A binder for the exodeoxyribonuclease 7 small subunit from Eubacteriales has to fit an extended, lysine-rich N-terminal strand and a helical surface where glutamates and glutamines lie among nonpolar side chains. Covering the nonpolar groups without stranding the polar ones is the chemical problem. None of these nanobodies has been made or assayed; all structures and outcomes are predictions.

Target: MSKSVKIEKSFEEAIAELEQIVVKLEKGEATLEESITSFQQGIELSRYCAAKLDEAEKKITMLIQDEEGNLQEKDFNM

Starting nanobody: QVQLVESGGGVVQPGRSLRLSCAASGSSGTIYAMGWYRQAPGKQRELVASISTVTDDTNYADSVKGRFTISRDNSKNTMYLQMNSLKPEDTAVYYCYAEVYDTDDYGSGDLYAYWGQGTQVTVSS

Co-folded model of the target and the binder:
């Protein structure tokens, strides 16, 4: 029975993979099925990267708030 | 969920070859990489070879370079490890693994590593 473990891919690794997916799609040499798979990978990695940026943004917000004791001055509408 | 099933292990003499297969199945998300780890008795599990489904780039442990070749078929759900010029130190349980983007119950996605049950490879004279 297979077991799963959550893994961490760095933002830089995910962005590099996304770039390679874009290159593959721009070449237009893949079959339709291969292109659909590559497009799905692109959507998924884009979402993964966005989630990593959101996590980083929240950490920065928390650090600024802790340092200054005032969230609203640094987190515009947060 | 992804299920990984290894096959192709066995007992062989030094210098011979084996080919391992790993079939991925299940209802889960997209595979981004597949590979093989091995673990000899009393030792830590170590990477043997991996292949990206994004770039098809391969990576090998130094101890197997030039002897082992990882590949996958056009379906992208089965991968192979061709093991040539086998040595006694290659004796180990070989585990297939895959990196998968999968969603939780709330639709949030993340990356997971999935592991197979292992197949025994024994190289002895």
């Amino acid at each position: 029975m297979s077991k799963s473990v959550k893994i961490e891919k760095s933002f830089e690794e995910a962005i590099a993979e996304l770039e390679q997916i874009v290159v593959k799609l721009e070449k237009g040499e893949a079959t339709l099925e291969e292109s659909i798979t590559s497009f799905q990978q692109g959507i998924e990695l884009s979402r993964y990267c966005a989630a990593k940026l959101d996590e980083a943004e929240k950490k920065i917000t928390m650090l600024i708030q802790d340092e200054e004791g005032n969230l609203q001055e640094k987190d515009f509408n947060m | 969920q992804v299920q990984l099933v290894e096959s192709g292990g066995g007992v062989v003499q030094p210098g011979r070859s084996l080919r391992l297969s790993c079939a991925a199945s299940g209802s889960s998300g997209t595979i981004y990489a597949m590979g093989w780890y091995r673990q000899a008795p009393g030792k830590q599990r170590e990477l043997v070879a991996s292949i990206s489904t994004v770039t098809d780039d391969t990576n090998y442990a130094d101890s197997v370079k030039g002897r082992f070749t990882i590949s996958r078929d056009n379906s992208k759900n089965t991968m192979y490890l061709q093991m040539n010029s086998l040595k006694p130190e290659d004796t180990a349980v070989y585990y297939c693994y895959a990196e998968v983007y999968d969603t939780d119950d709330y639709g949030s996605g993340d990356l997971y590593a999935y592991w197979g049950q292992g197949t025994q490879v024994t190289v002895s004279s």

Numbering is sequential along each chain, with no antibody scheme. Mutations are in the binder, and each candidate is compared with the template, the best design so far.

## Candidate 1

Problem: In CDR1, Y32 hydrogen-bonds to the target's E44 and Q41 backbone and rests against L45. In CDR3, Y112 lies along target S4, V5 and K6. What does Y32->E/Y112->F do?

Solution: Predicted binding is essentially unchanged. E32 touches Q41 but faces the like charge of target E17, and F112 keeps only K6. A new hydrogen bond from binder Y101 to E17 may offset the losses.

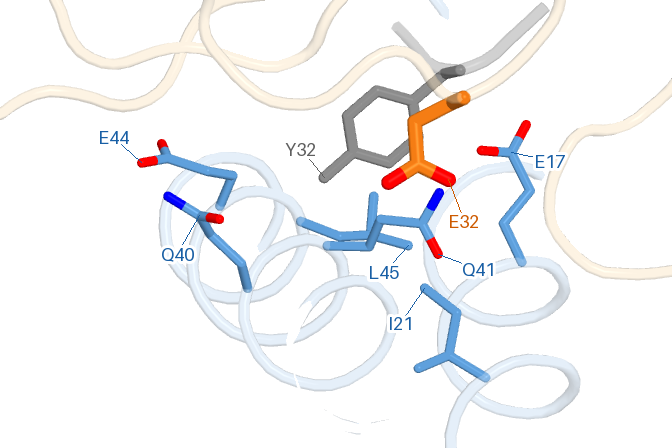
Y32->E near target E17, Q41 and E44, with the old side chain gray, the new one orange and target residues blue. Throughout, dashed lines are the polar contacts of just the one model drawn; only those that persist from model to model count as bonds in the text.

## Candidate 2

Problem: T53 in CDR2 hydrogen-bonds to target Q41, and D110 in CDR3 forms a salt bridge with target K6. How does T53->F/D110->N fare?

Solution: It comes out level in the prediction. F53 only grazes K24 and Q41, while N110 touches K6 without pairing charges. Neither original bond seems essential.

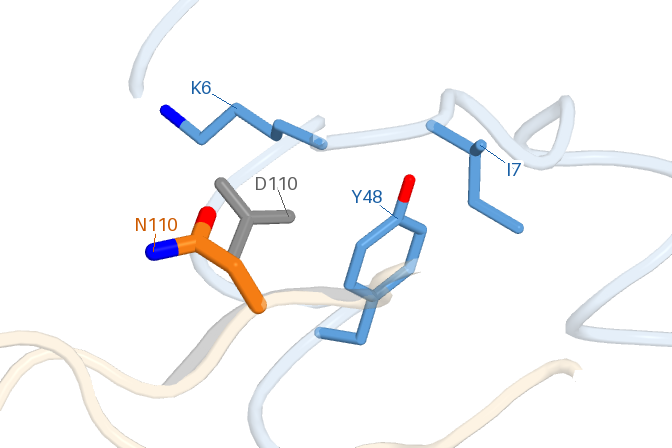
D110->N with target K6, I7 and Y48.

## Candidate 3

Problem: S108 in CDR3 has no lasting contact with the target. What follows from S108->Y?

Solution: The mutation is computed to be neutral, probably because the tyrosine finds no steady partner either.

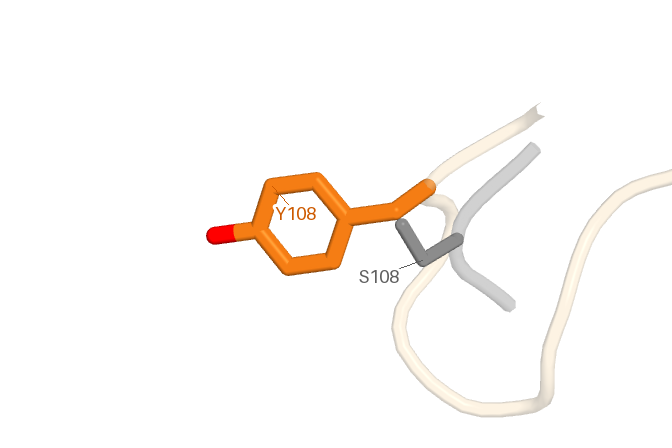
S108->Y, with no target residue near enough to draw.

## Candidate 4

Problem: V54 in CDR2 touches target I21 and bonds through its backbone to K24. E99 in CDR3 touches target I7 and pairs with K9. What is the effect of V54->Q/E99->M?

Solution: This is a far poorer predicted binder, with no reliable placement on the target. A polar group beside I21 or the missing charge beside K9 could be responsible.

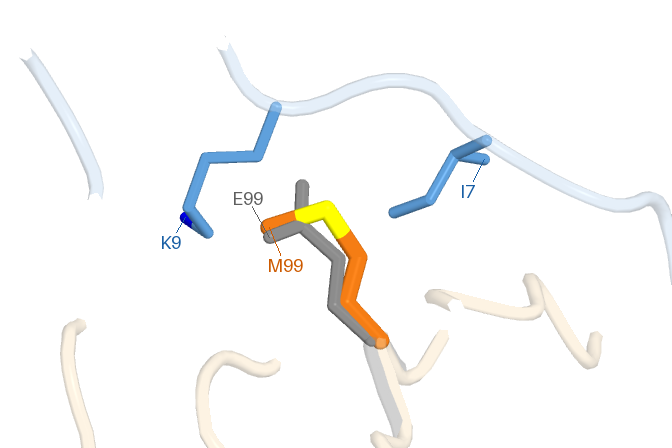
E99->M overlaid on the template, with target I7 and K9.

## Candidate 5

Problem: T30 in CDR1 hydrogen-bonds to target Q40 and E44 and lies against Q41. What happens with T30->V?

Solution: It is predicted to diminish binding, and the pose becomes uncertain. Valine keeps threonine's shape but lacks its hydroxyl, which probably suits these polar neighbors.

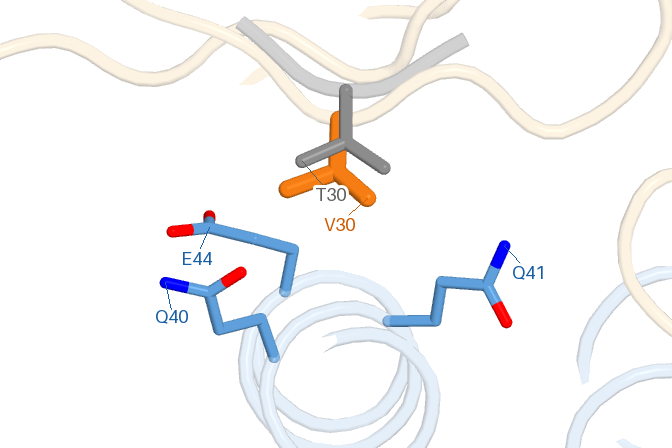
T30->V beside target Q40, Q41 and E44.

## Candidate 6

Problem: V54 touches target I21. In CDR3, Y101 rests on target E44 and Y48, and A113 pairs its backbone with V5. Where does V54->I/Y101->F/A113->R land?

Solution: The prediction is a near tie. I54 additionally reaches E17, F101 keeps the ring contacts, and R113 keeps the backbone pairing, which needs no particular side chain. Binder E99 loses its bridge to K9 and L111 leaves Y48, so gains and losses may cancel.

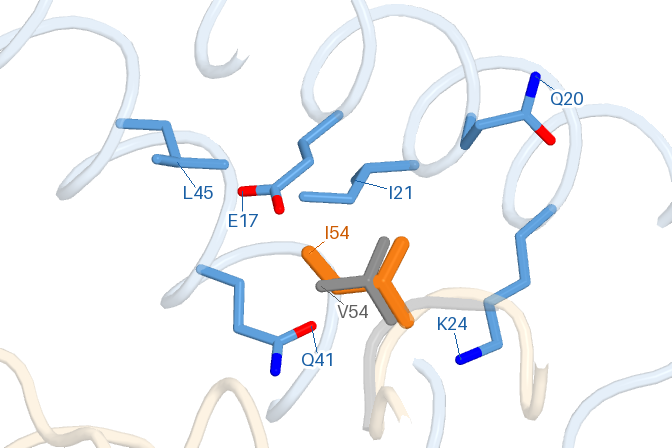
V54->I among target E17, Q20, I21 and K24.

## Candidate 7

Problem: Y32 covers target L45 while hydrogen-bonding to Q41 and E44. What does Y32->L do?

Solution: The candidate comes out behind in the prediction, without a dependable pose. Leucine's side chain cannot hydrogen-bond, a likely handicap in this largely polar patch.

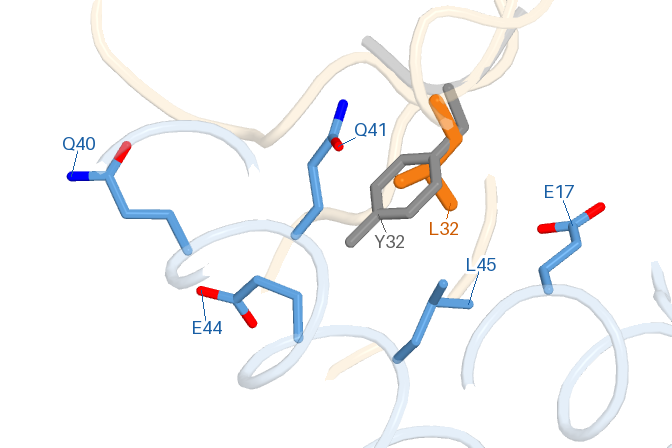
Y32->L near target Q41, E44 and L45.

## Candidate 8

Problem: D110 pairs with target K6, and the backbones of L111 and A113 bond to target I7 and V5. L111 also nestles among I7, K9 and Y48. How does D110->P/L111->Q/A113->G compare?

Solution: It is computed to be strongly unfavorable, and no clear complex emerges. Proline and glycine may disrupt the strand pairing, and glutamine replaces a nonpolar contact, but their effects cannot be separated.

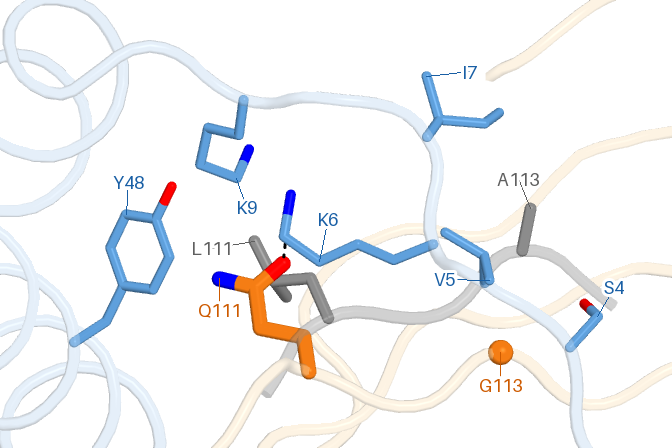
L111->Q and A113->G along target S4 to I7, with K9 and Y48.

## Candidate 9

Problem: Y32 sits against target Q41 and L45, and L111 against I7, K9 and Y48. What comes of Y32->L/L111->F?

Solution: The result is a poorer predicted binder whose position is unresolved. Since Y32->L was already unfavorable alone, this says little about phenylalanine.

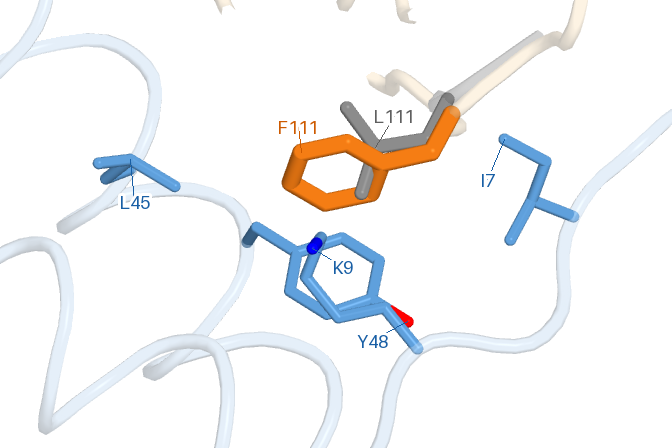
L111->F with target I7, K9, L45 and Y48.

## Candidate 10

Problem: L111 spans the gap between the target's strand, at I7 and K9, and its helical Y48. What about L111->V alone?

Solution: This is predicted to diminish binding and leaves the pose in doubt. Valine is also nonpolar, so leucine's reach and branching probably matter.

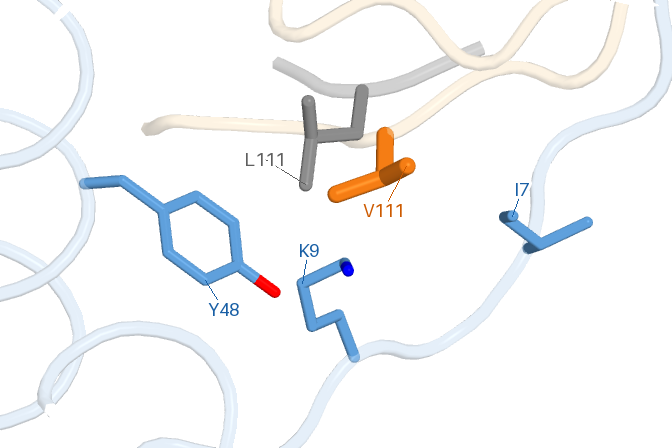
L111->V between target I7, K9 and Y48.

## Candidate 11

Problem: D102 in CDR3 has no steady target partner, while D110 pairs with target K6. What does D102->E/D110->E bring?

Solution: It comes out ahead in the prediction and becomes the template. E110 keeps the salt bridge, and E102 brushes E44. Binder Y101 gains a hydrogen bond to target E17, and Y32 reaches I21, while T30 and Y32 lose their bonds to E44. The longer acids may let the loops resettle, though neither can be credited separately.

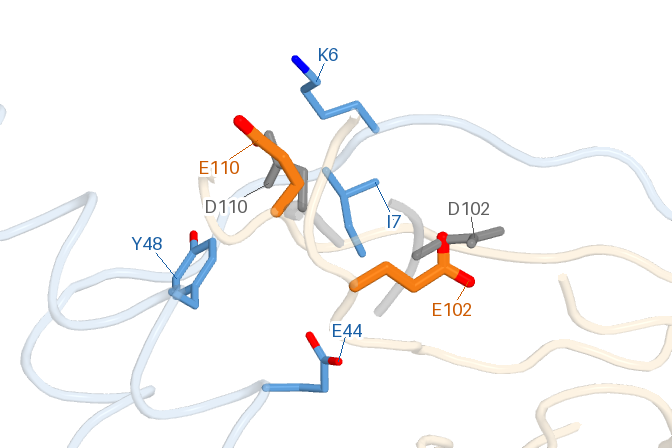
D102->E and D110->E with target K6, I7, E44 and Y48.

## Candidate 12

Problem: S108 now grazes target A51, and Y114 in CDR3 rests on target S4. How does S108->Y/Y114->Q fare?

Solution: The pair is computed to be highly unfavorable, with no trustworthy pose. Losing the ring against S4 might contribute, but the cause is unclear.

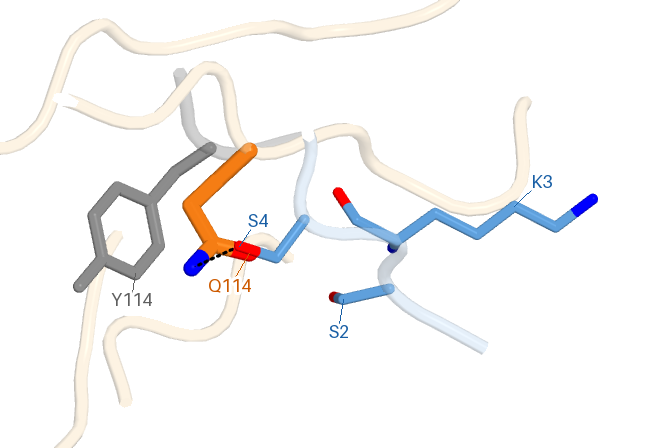
Y114->Q beside target S2, K3 and S4.

## Candidate 13

Problem: With S108 just reaching target A51, what does S108->Y do by itself on this template?

Solution: Predicted binding holds steady, and Y108 makes no lasting contact. That points to Q114, alone or in combination, as the previous candidate's liability.

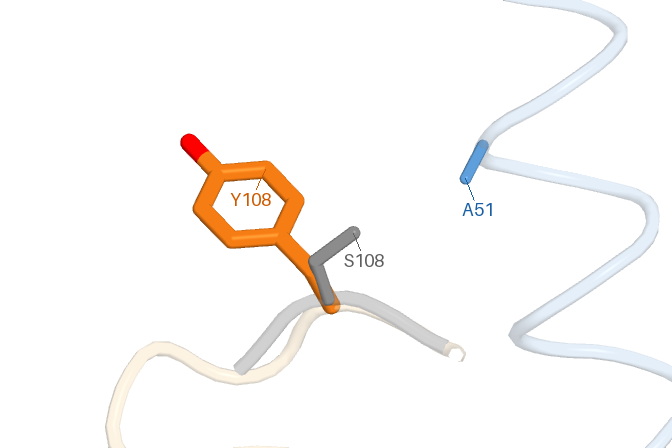
S108->Y near target A51.

## Candidate 14

Problem: Y32 touches target I21, Q41 and L45 and bonds to the Q41 backbone. V54 lies on Q20 and I21, and S108 skims A51. What is the effect of Y32->N/V54->I/S108->Y?

Solution: This is a better predicted binder, and all three mutations pass into the template. N32 hydrogen-bonds to E17, I54 keeps valine's partners, and Y108 settles on A51. A short neutral donor plausibly suits the E17 carboxylate, but the gain belongs to the set.

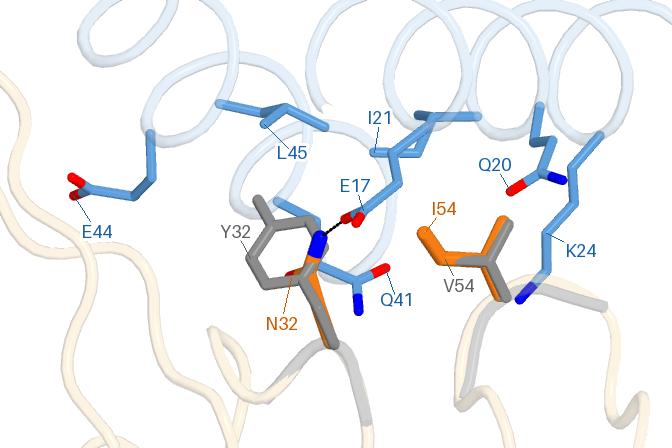
Y32->N and V54->I with target E17, Q20, I21 and Q41.

## Candidate 15

Problem: N32 bonds to target E17, and L111 sits among I7, K9 and Y48. Where does N32->W/L111->I land?

Solution: It falls behind in the prediction. W32 spreads over K9, L45 and Y48 and bonds to E44 instead of E17, while I111 keeps leucine's partners. Binder I31 loses its bond to Q41 and E99 its bridge to K9, suggesting that the bulky ring displaces its neighbors, though isoleucine may share the blame.

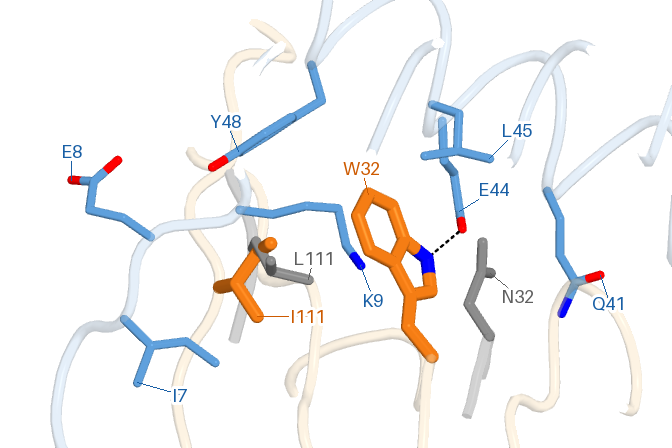
N32->W and L111->I with target I7, K9, E44, L45 and Y48.

## Candidate 16

Problem: Y114 lays its ring against target S4. What happens with Y114->T?

Solution: The mutation is predicted to boost binding and joins the template. T114 hydrogen-bonds to S4, although binder E99 slips off I7. Threonine favors strands and holds its hydroxyl close to the backbone, which may explain why it fits where the longer glutamine apparently did not.

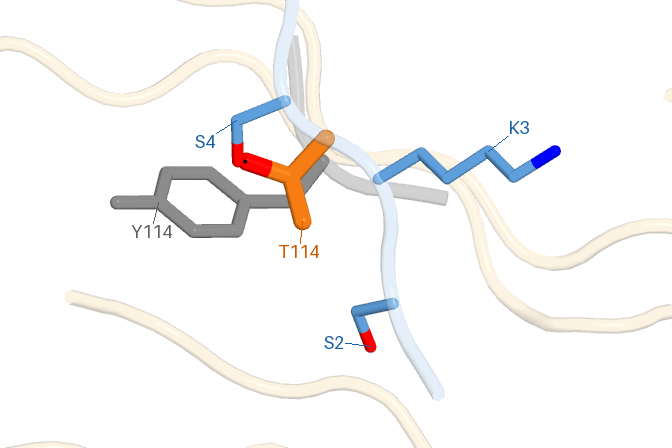
Y114->T beside target S2, K3 and S4.

## Candidate 17

Problem: N32 bonds to target E17, and Y97 in CDR3 grazes I7. Y101 hydrogen-bonds to target K9 and E17 and rests on E44, L45 and Y48. What does N32->Q/Y97->F/Y101->R do?

Solution: It comes out far behind in the prediction, with no convincing pose. Removing the well-embedded Y101 ring is a plausible cause, but the other mutations may contribute.

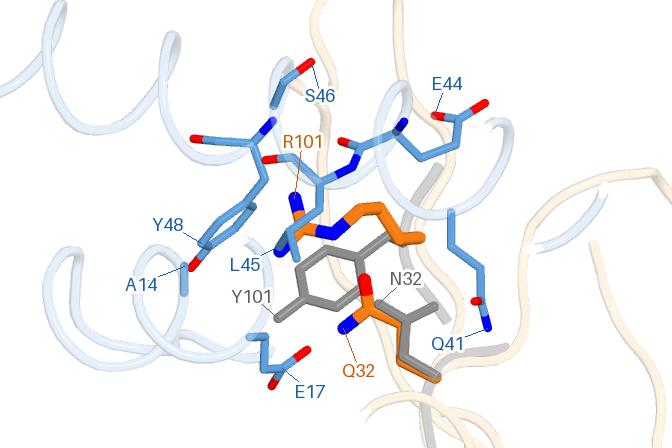
N32->Q and Y101->R overlaid on the template, with target E17, E44, L45 and Y48.

## What the target asks of a binder

The best design is candidate 16, carrying Y32->N/V54->I/D102->E/S108->Y/D110->E/Y114->T. It is a far better predicted binder than the start, with a confidently modelled interface.

Final nanobody: QVQLVESGGGVVQPGRSLRLSCAASGSSGTINAMGWYRQAPGKQRELVASISTITDDTNYADSVKGRFTISRDNSKNTMYLQMNSLKPEDTAVYYCYAEVYETDDYGYGELYATWGQGTQVTVSS

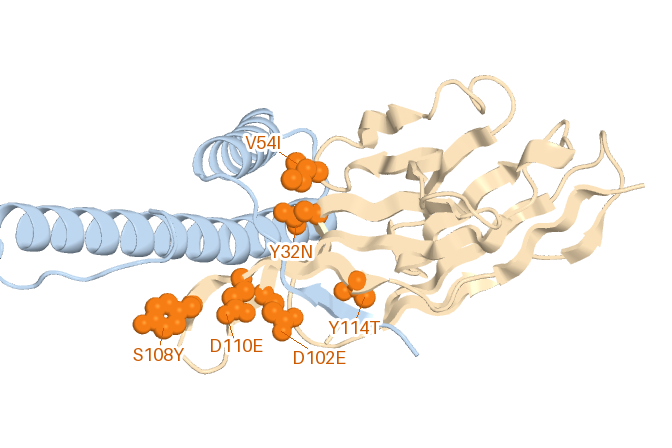
The final complex, with the target pale blue, the binder pale orange and mutated side chains as orange spheres.

Along the target's strand, the predictions favor backbone pairing from binder L111, A113 and W115 to target I7, V5 and K3. They favor leucine at 111 and threonine at 114, beside target S4. Binder E99 and E110 complement target K9 and K6, although either salt bridge can be lost with little predicted change.

On the helices, they favor a hydroxyl at binder 30, a small hydrogen-bond donor at 32 facing target E17, a branched nonpolar residue at 54 against I21, and an aromatic ring at 101 over E44 and Y48. Binder T103 adds hydrogen bonds to E44 and R47, whereas E102 and Y108 end with no steady contact.

The predictions argue against valine at 30 or 111, leucine at 32 and probably glutamine at 114. Tryptophan at 32, arginine at 101, and proline or glycine in the pairing strand are also suspect, though each appears only alongside other mutations.